The target was the protein component of bacterial ribonuclease P.

Target sequence: MRLPRERRIRASADFQRLRSQGSRLDCGPFLLNIGPAEVGAEVEPARFAVVVAKKAIPLAVNRNRAKRLARELFQTDPEALPAGWEVVLIARPSLLRKPLKDLRRIYAVAVAGALAKASKQAE

Starting minibinder sequence: SAETQRPVEEYAEYFDAHAEVVRRAGRLSSAAAENLLSDYVEVLADRLDVPVDEARRLMVAELRRRHQ

Predicted starting complex, target first:
């Protein structure tokens, strides 16, 4: 399933802002960067992106499979991420070797933890 | 080692932040705290490629250190 256009992170400024200002958690099979959108976008739906580097996963068929798995994870609980929040999932090779059930559990814990940490920092 | 300790510290920090949010909402019973800890321990075990019992030991030790 393809995420709607308004739910995808497209601009390089968004990626840089998230990288510098977001909460980051290394989950093993993937890294998560999660953070609030820029000022003025707080009412927009949550936005999601997957990064699959050629250096990490050299074969195109495997990169496409990793992208499909990441989209499955984003659909685990689409409401877990409030409006105006953004997540980037950076895939690692071990993502392809873990059962989806396990990946869903890891993703759910990581998203909730990153939101909690980001909310505490804003206080 | 540093390669093990850094993830343990990071996961303990995330657990503490998460637990504090649940506590402030009035929803952190002893059972809820144990369930939350188990979630983070399982993810940490997977992250470190160690048995869950070992990840729990490392995490509990780090949490005790942080809470002194």
């Amino acid at each position: 399933m393809r995420l709607p256009r308004e739910r995808r992170i497209r601009a390089s400024a968004d990626f840089q802002r998230l990288r510098s200002q977001g909460s980051r958690l290394d989950c093993g099979p993937f890294l998560l960067n999660i953070g609030p959108a820029e000022v003025g976008a707080e009412v927009e739906p949550a936005r999601f992106a997957v990064v699959v580097a050629k250096k990490a996963i050299p074969l195109a068929v495997n990169r496409n499979r990793a992208k499909r798995l990441a989209r499955e994870l984003f659909q685990t609980d689409p409401e877990a991420l409030p409006a105006g929040w953004e997540v980037v999932l950076i895939a690692r090779p071990s993502l392809l070797r873990k059962p989806l059930k396990d990946l869903r559990r890891i993703y759910a814990v990581a998203v909730a933890g990153a939101l909690a940490k980001a909310s505490k920092q804003a206080e | 080692s540093a390669e093990t300790q850094r993830p343990v510290e990071e996961y303990a920090e995330y657990f503490d932040a998460h637990a504090e949010v649940v506590r402030r909402a009035g929803r952190l019973s002893s059972a809820a705290a144990e369930n939350l800890l188990s979630d983070y321990v399982e993810v940490l075990a997977d992250r470190l490629d160690v048995p869950v019992d070992e990840a729990r030991r490392l995490m509990v030790a780090e949490l005790r250190r942080r809470h002194q």

Every complex described here was modelled, and every binding outcome was predicted from those models rather than measured.

The first mutant changed binder glutamate 13 to phenylalanine, and computed binding fell far below that of the starting design, the initial baseline. Glu13, in helix 1, had rested against target Lys117 and formed a salt bridge with it. The mutant could not be placed reliably on the target, but losing that charge pair was a plausible cause.

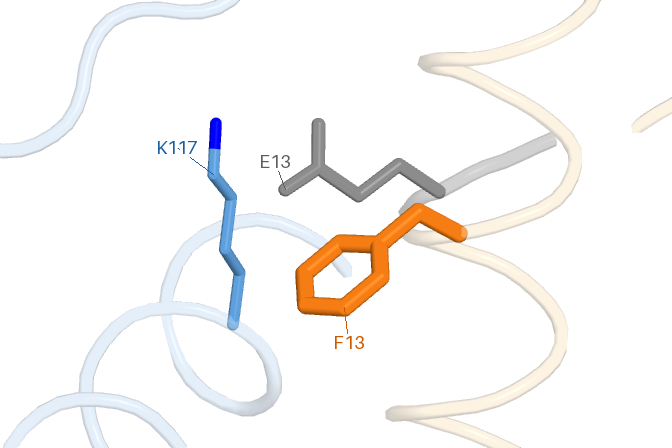
Glutamate 13 to phenylalanine beside target Lys117, with the old side chain in gray, the new one in orange and the target in blue. These views use one predicted model apiece and draw its polar contacts as dashes; the text follows the consensus of the predictions, so the two can differ.

Changing aspartate 39 to isoleucine, in binder helix 2, lowered computed binding. Asp39 had lain against target Val109, a seemingly suitable partner for a hydrophobic side chain. The mutant's binding geometry was uncertain, and the old contact did not explain the loss.

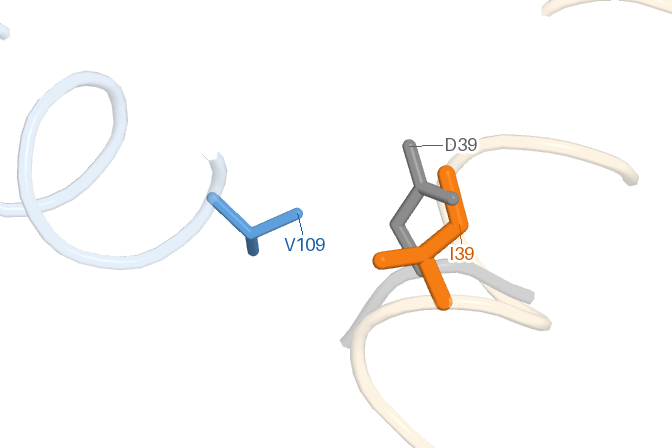
Aspartate 39 to isoleucine, with target Val109.

With arginine 47 changed to histidine, the binder was predicted to bind far worse. From helix 2, Arg47 had touched target Asp26 and Cys27 and made a salt bridge to the aspartate, despite the like charge of target Arg92 nearby. No dependable complex emerged, but histidine, being shorter and mostly neutral, probably could not replace that bridge.

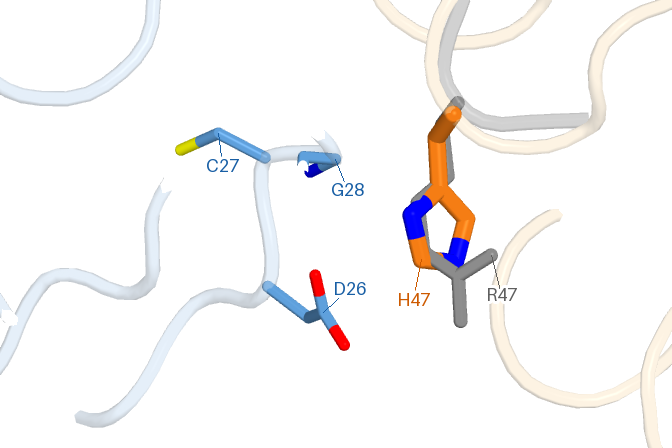
Arginine 47 to histidine near target Asp26, Cys27 and Gly28.

Mutating binder glutamate 13 to tyrosine took computed binding down. As with phenylalanine, the model settled on no trustworthy arrangement. Both aromatic replacements removed the negative charge facing target Lys117, which suggested that a ring was a poor substitute for the salt bridge.

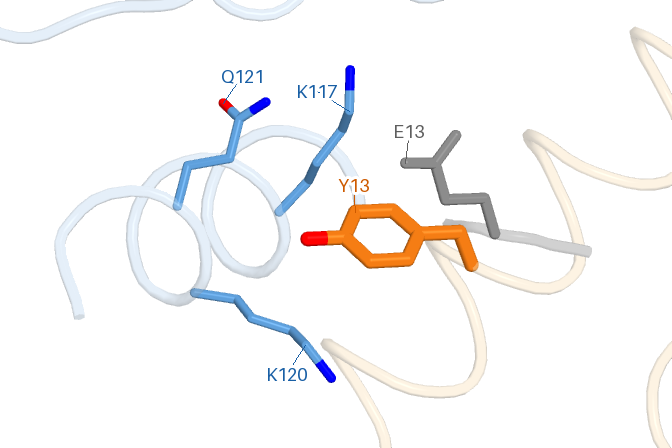
Glutamate 13 to tyrosine, with target Lys117, Lys120 and Gln121.

The mutation of alanine 17 to glutamine caused a large drop in computed binding. The methyl group of Ala17, in binder helix 1, had fitted against target Ala116 and Lys117. A longer, polar side chain may have crowded this meeting of helices, although the mutant's placement was too uncertain to show it.

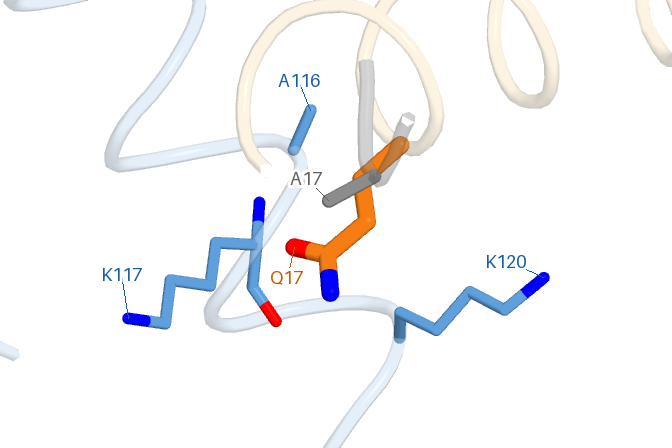
Alanine 17 to glutamine opposite target Ala116, Lys117 and Lys120.

Changing tyrosine 14 to serine left computed binding about level, and the mutation was not kept. Tyr14, in binder helix 1, had hydrogen-bonded to the backbone of target Arg24 and touched target Leu25, Gly113, Ala114 and Lys117. Serine retained only the contact with Gly113. The contacts did not explain why so much could be lost at so little cost.

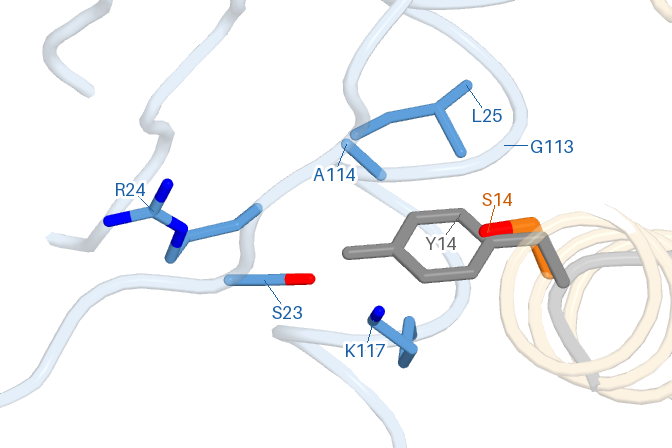
Tyrosine 14 to serine among target Arg24, Leu25, Gly113, Ala114 and Lys117.

The valine 43 to threonine mutant was predicted to bind about as well as the baseline, which remained the starting design. In binder helix 2, Val43 had sat against target Ile106 and Val109. Threonine kept only Ile106, while binder His18 gained a contact with target Gly113. Its similar branched shape may have made the added hydroxyl tolerable.

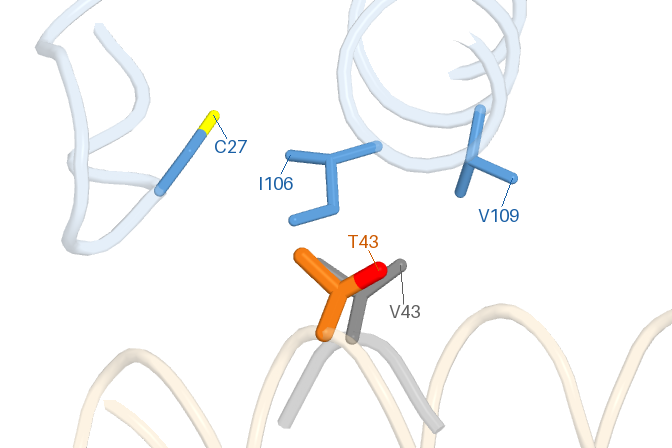
Valine 43 to threonine, with target Cys27, Ile106 and Val109.

When aspartate 46 was changed to serine, computed binding rose sharply, and this mutant became the baseline. Asp46, in binder helix 2, had formed a salt bridge with target Lys98. Serine only grazed target Cys27, Pro29, Lys98 and Ile106, and binder Tyr40 gained a contact with target Gly113. In these partly nonpolar surroundings, stripping water from a carboxylate may have cost more than the salt bridge returned.

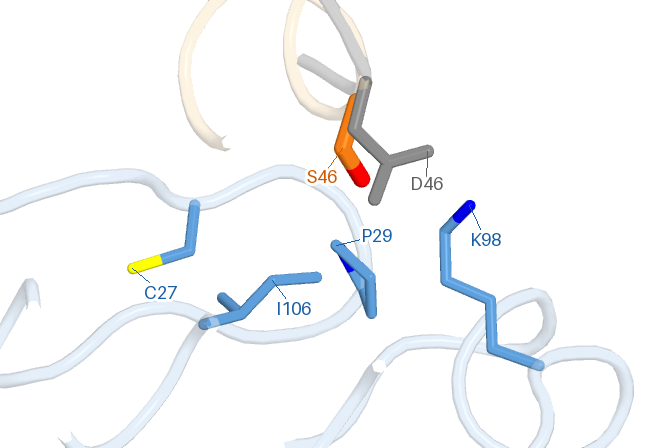
Aspartate 46 to serine near target Cys27, Pro29, Lys98 and Ile106.

On the Ser46 baseline, changing binder arginine 24 to glutamate sent computed binding steeply down. This helix 1 arginine had paired with target Glu123, whereas glutamate found no lasting partner. Binder Tyr40 also lost its packing against target Gly113. The charge reversal presumably turned an attraction into a repulsion.

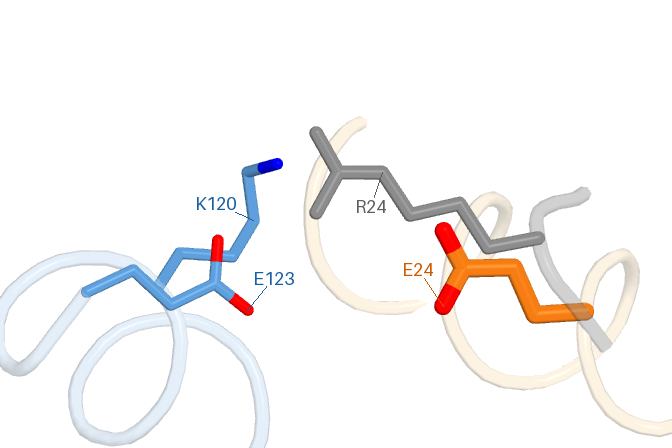
Binder arginine 24 to glutamate, with target Lys120 and Glu123.

The next mutant, tyrosine 11 to tryptophan, was predicted to bind much worse than the baseline. Tyr11, in binder helix 1, had leaned on target Leu25 and hydrogen-bonded to the backbone of target Asp26. Tryptophan can in principle both pack and donate a hydrogen bond, and without a reliable model of the complex the loss went unexplained.

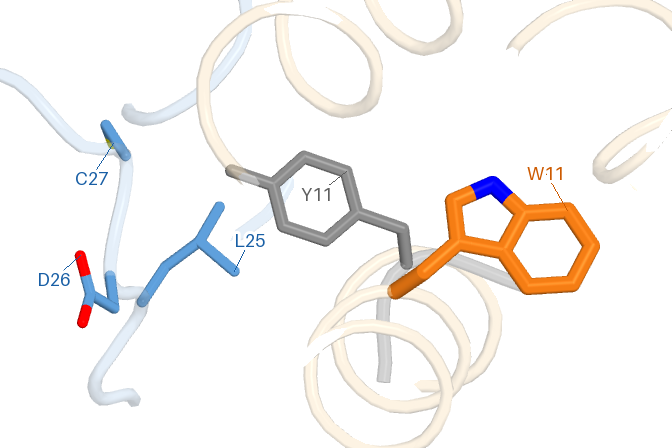
Tyrosine 11 to tryptophan, superimposed on the baseline's pose, with target Leu25, Asp26 and Cys27.

Computed binding dropped heavily with the mutation of binder arginine 47 to leucine. Leucine still touched target Cys27 but gave up the salt bridge to target Asp26. Binder Tyr11 and Tyr14 lost their hydrogen bonds to the target strand's backbone, and binder His18 left target Ala116. New contacts from binder Ala17, Tyr40 and Val43 to target Ala116, Val109 and Arg105, respectively, did not compensate. Together with the histidine mutant, this suggested that a long, positive side chain anchored the binder at that strand.

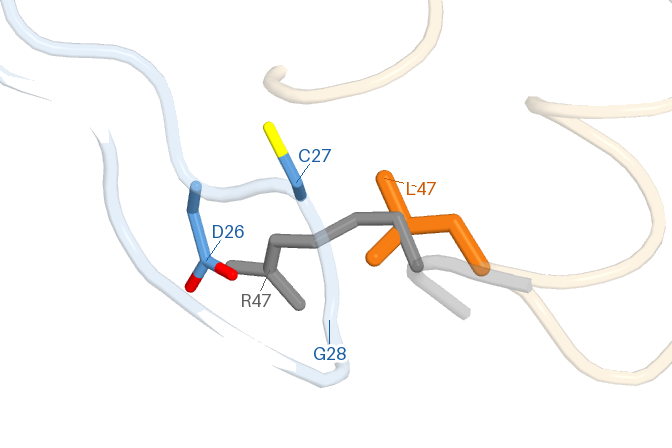
Arginine 47 to leucine beside target Asp26, Cys27 and Gly28.

Changing tyrosine 40 to glutamine gave a design predicted to bind far worse. In the baseline, Tyr40 of binder helix 2 had covered target Val109 and Gly113 and hydrogen-bonded to the glycine's backbone. The mutant's position on the target was unresolved, but a flexible amide probably could not cover this nonpolar stretch of helix as a flat ring did.

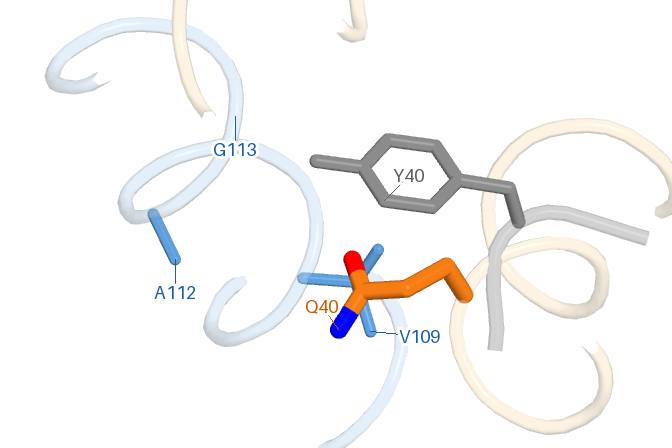
Tyrosine 40 to glutamine, overlaid on the baseline's pose, with target Val109, Ala112 and Gly113.

The mutation of glutamate 42 to phenylalanine raised computed binding and joined Ser46 in the baseline. Glu42, in binder helix 2, had formed a salt bridge with target Arg105. The ring stayed against Arg105 and also reached target Asp102 and Ile106. Binder Ser46 gained a hydrogen bond to the backbone of target Cys27, while binder Tyr40 lost its bond and packing with target Gly113. Broader coverage of the target helix appeared to outweigh the losses.

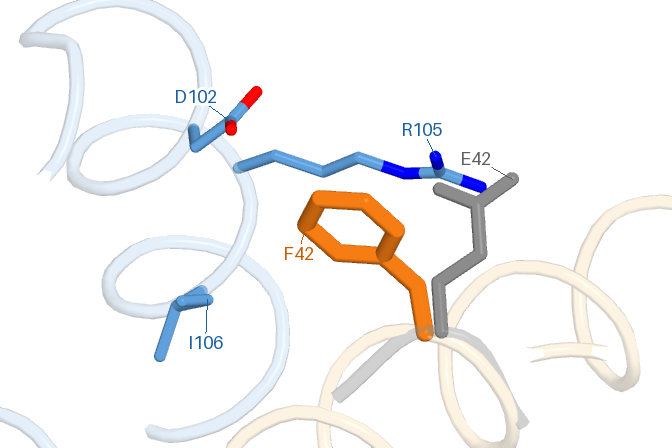
Glutamate 42 to phenylalanine, with target Asp102, Arg105 and Ile106.

Mutating asparagine 35 to arginine made no appreciable difference to computed binding, so the baseline stood. Neither side chain at this helix 2 position engaged the target consistently. A backbone-to-backbone hydrogen bond appeared between binder Arg47 and target Cys27, without evident benefit.

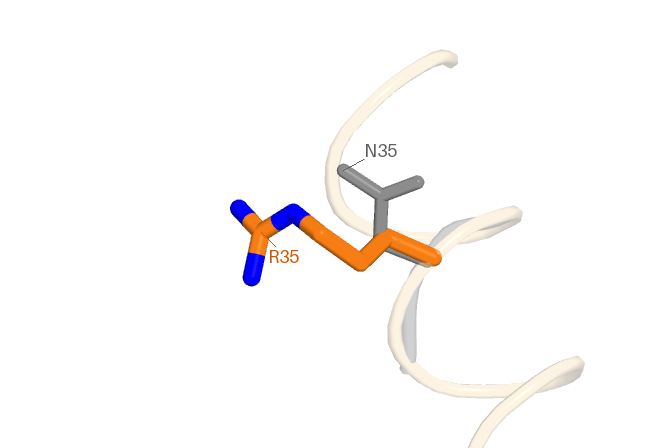
Asparagine 35 to arginine, with no target residue near enough to draw.

With phenylalanine 42 changed to leucine, the binder was predicted to bind worse, and Phe42 stayed. Leucine held on to target Arg105 but no longer reached target Asp102 or Ile106. Hydrophobic character alone seemed insufficient here, with the ring's size and flat face probably supplying the extra reach.

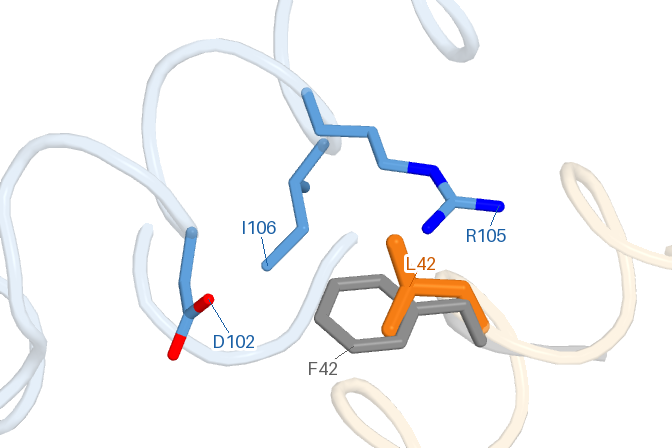
Phenylalanine 42 to leucine opposite target Asp102, Arg105 and Ile106.

Computed binding held steady when alanine 31 was changed to arginine, and the mutation was set aside. Neither residue at this site in binder helix 2 made a persistent target contact, so the added charge apparently had nothing to act on.

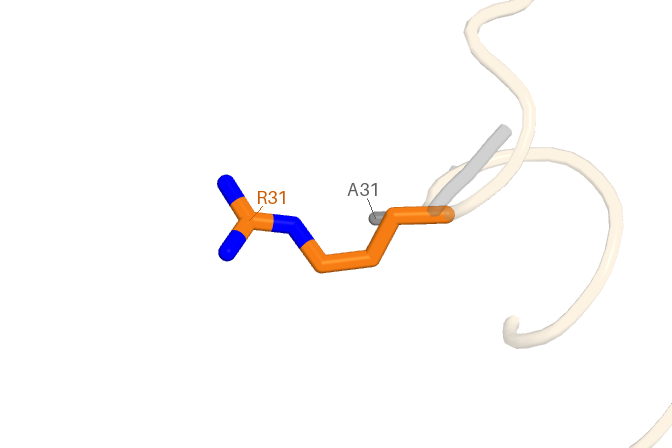
Alanine 31 to arginine, with no target residue close enough to show.

The glutamate 10 to glycine mutant was predicted to bind much like the baseline and was not carried forward. Glu10, in binder helix 1, had touched target Leu25, and glycine lost that contact. This pairing of a charged side chain with a nonpolar one had probably contributed little.

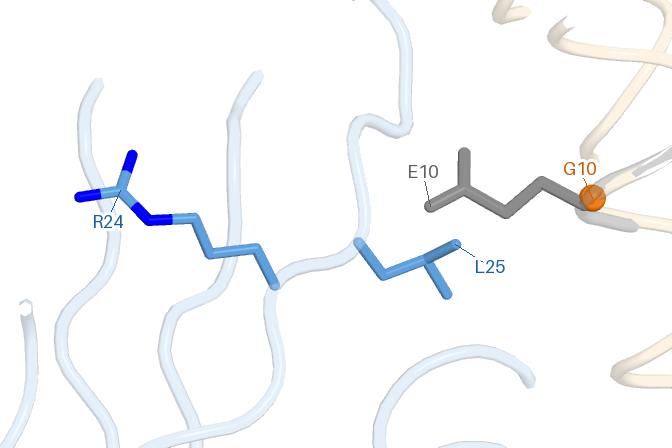
Glutamate 10 to glycine near target Arg24 and Leu25.

Tyrosine 11 to tryptophan was tried again, now on the baseline carrying Phe42 and Ser46, and computed binding went up. The mutation was kept. Trp11 preserved the contact with target Leu25 and the hydrogen bond to the backbone of target Asp26, and its larger ring also reached target Cys27 and Ala110. Binder Ser46 settled against target Ile106, while binder Val43 lost a contact with target Cys27. Fuller packing between the target's strand and helix plausibly explained the gain. The two Trp11 mutants differed only at position 42, so the effect appeared to depend on that residue, though the contacts did not show how.

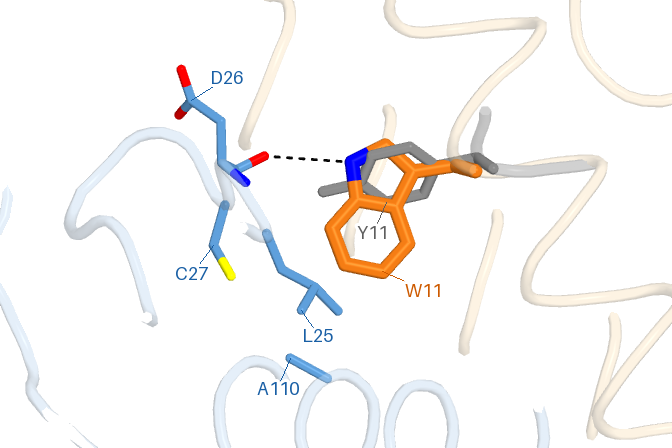
Tyrosine 11 to tryptophan among target Leu25, Asp26, Cys27 and Ala110.

The best design overall combined tyrosine 11 to tryptophan, glutamate 42 to phenylalanine and aspartate 46 to serine. It was predicted to bind far better than the start, and its interface was modelled with confidence.

Final sequence: SAETQRPVEEWAEYFDAHAEVVRRAGRLSSAAAENLLSDYVFVLASRLDVPVDEARRLMVAELRRRHQ

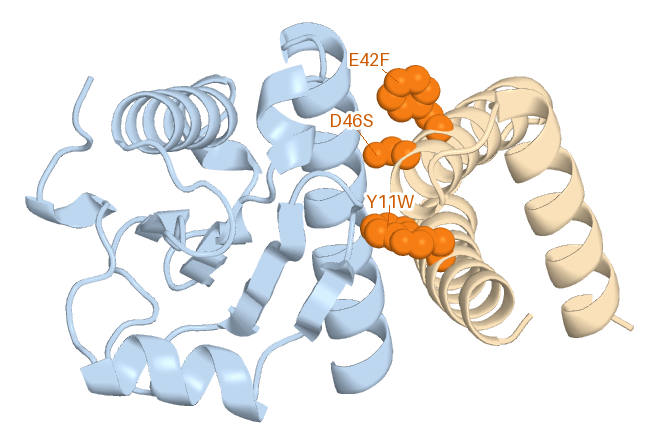
The whole final complex, with the target in pale blue, the binder in pale orange and the side chains that differ from the start as orange spheres.

The predictions favored a binder that covered the target's nonpolar surface around Leu25, Cys27, Ile106 and Val109 and paired with the charges around it. Aromatic rings suited that surface: tyrosine at binder position 40, phenylalanine at 42 and tryptophan at 11, the last only with Phe42 present. The favored salt bridges joined binder Glu13 to target Lys117, binder Arg24 to target Glu123, and binder Arg47 to target Asp26. Small side chains were preferred at binder positions 17 and 46, alanine and serine respectively. Aspartate outperformed isoleucine at binder position 39, and in the final model it formed a salt bridge with target Arg105.

The predictions argued against removing or reversing those charges, putting glutamine at binder position 17 or 40, shrinking Phe42 to leucine, or keeping acidic residues at 42 and 46 merely because they formed salt bridges. Binder positions 10, 14, 31, 35 and 43 each accepted the one replacement tried with little change in computed binding.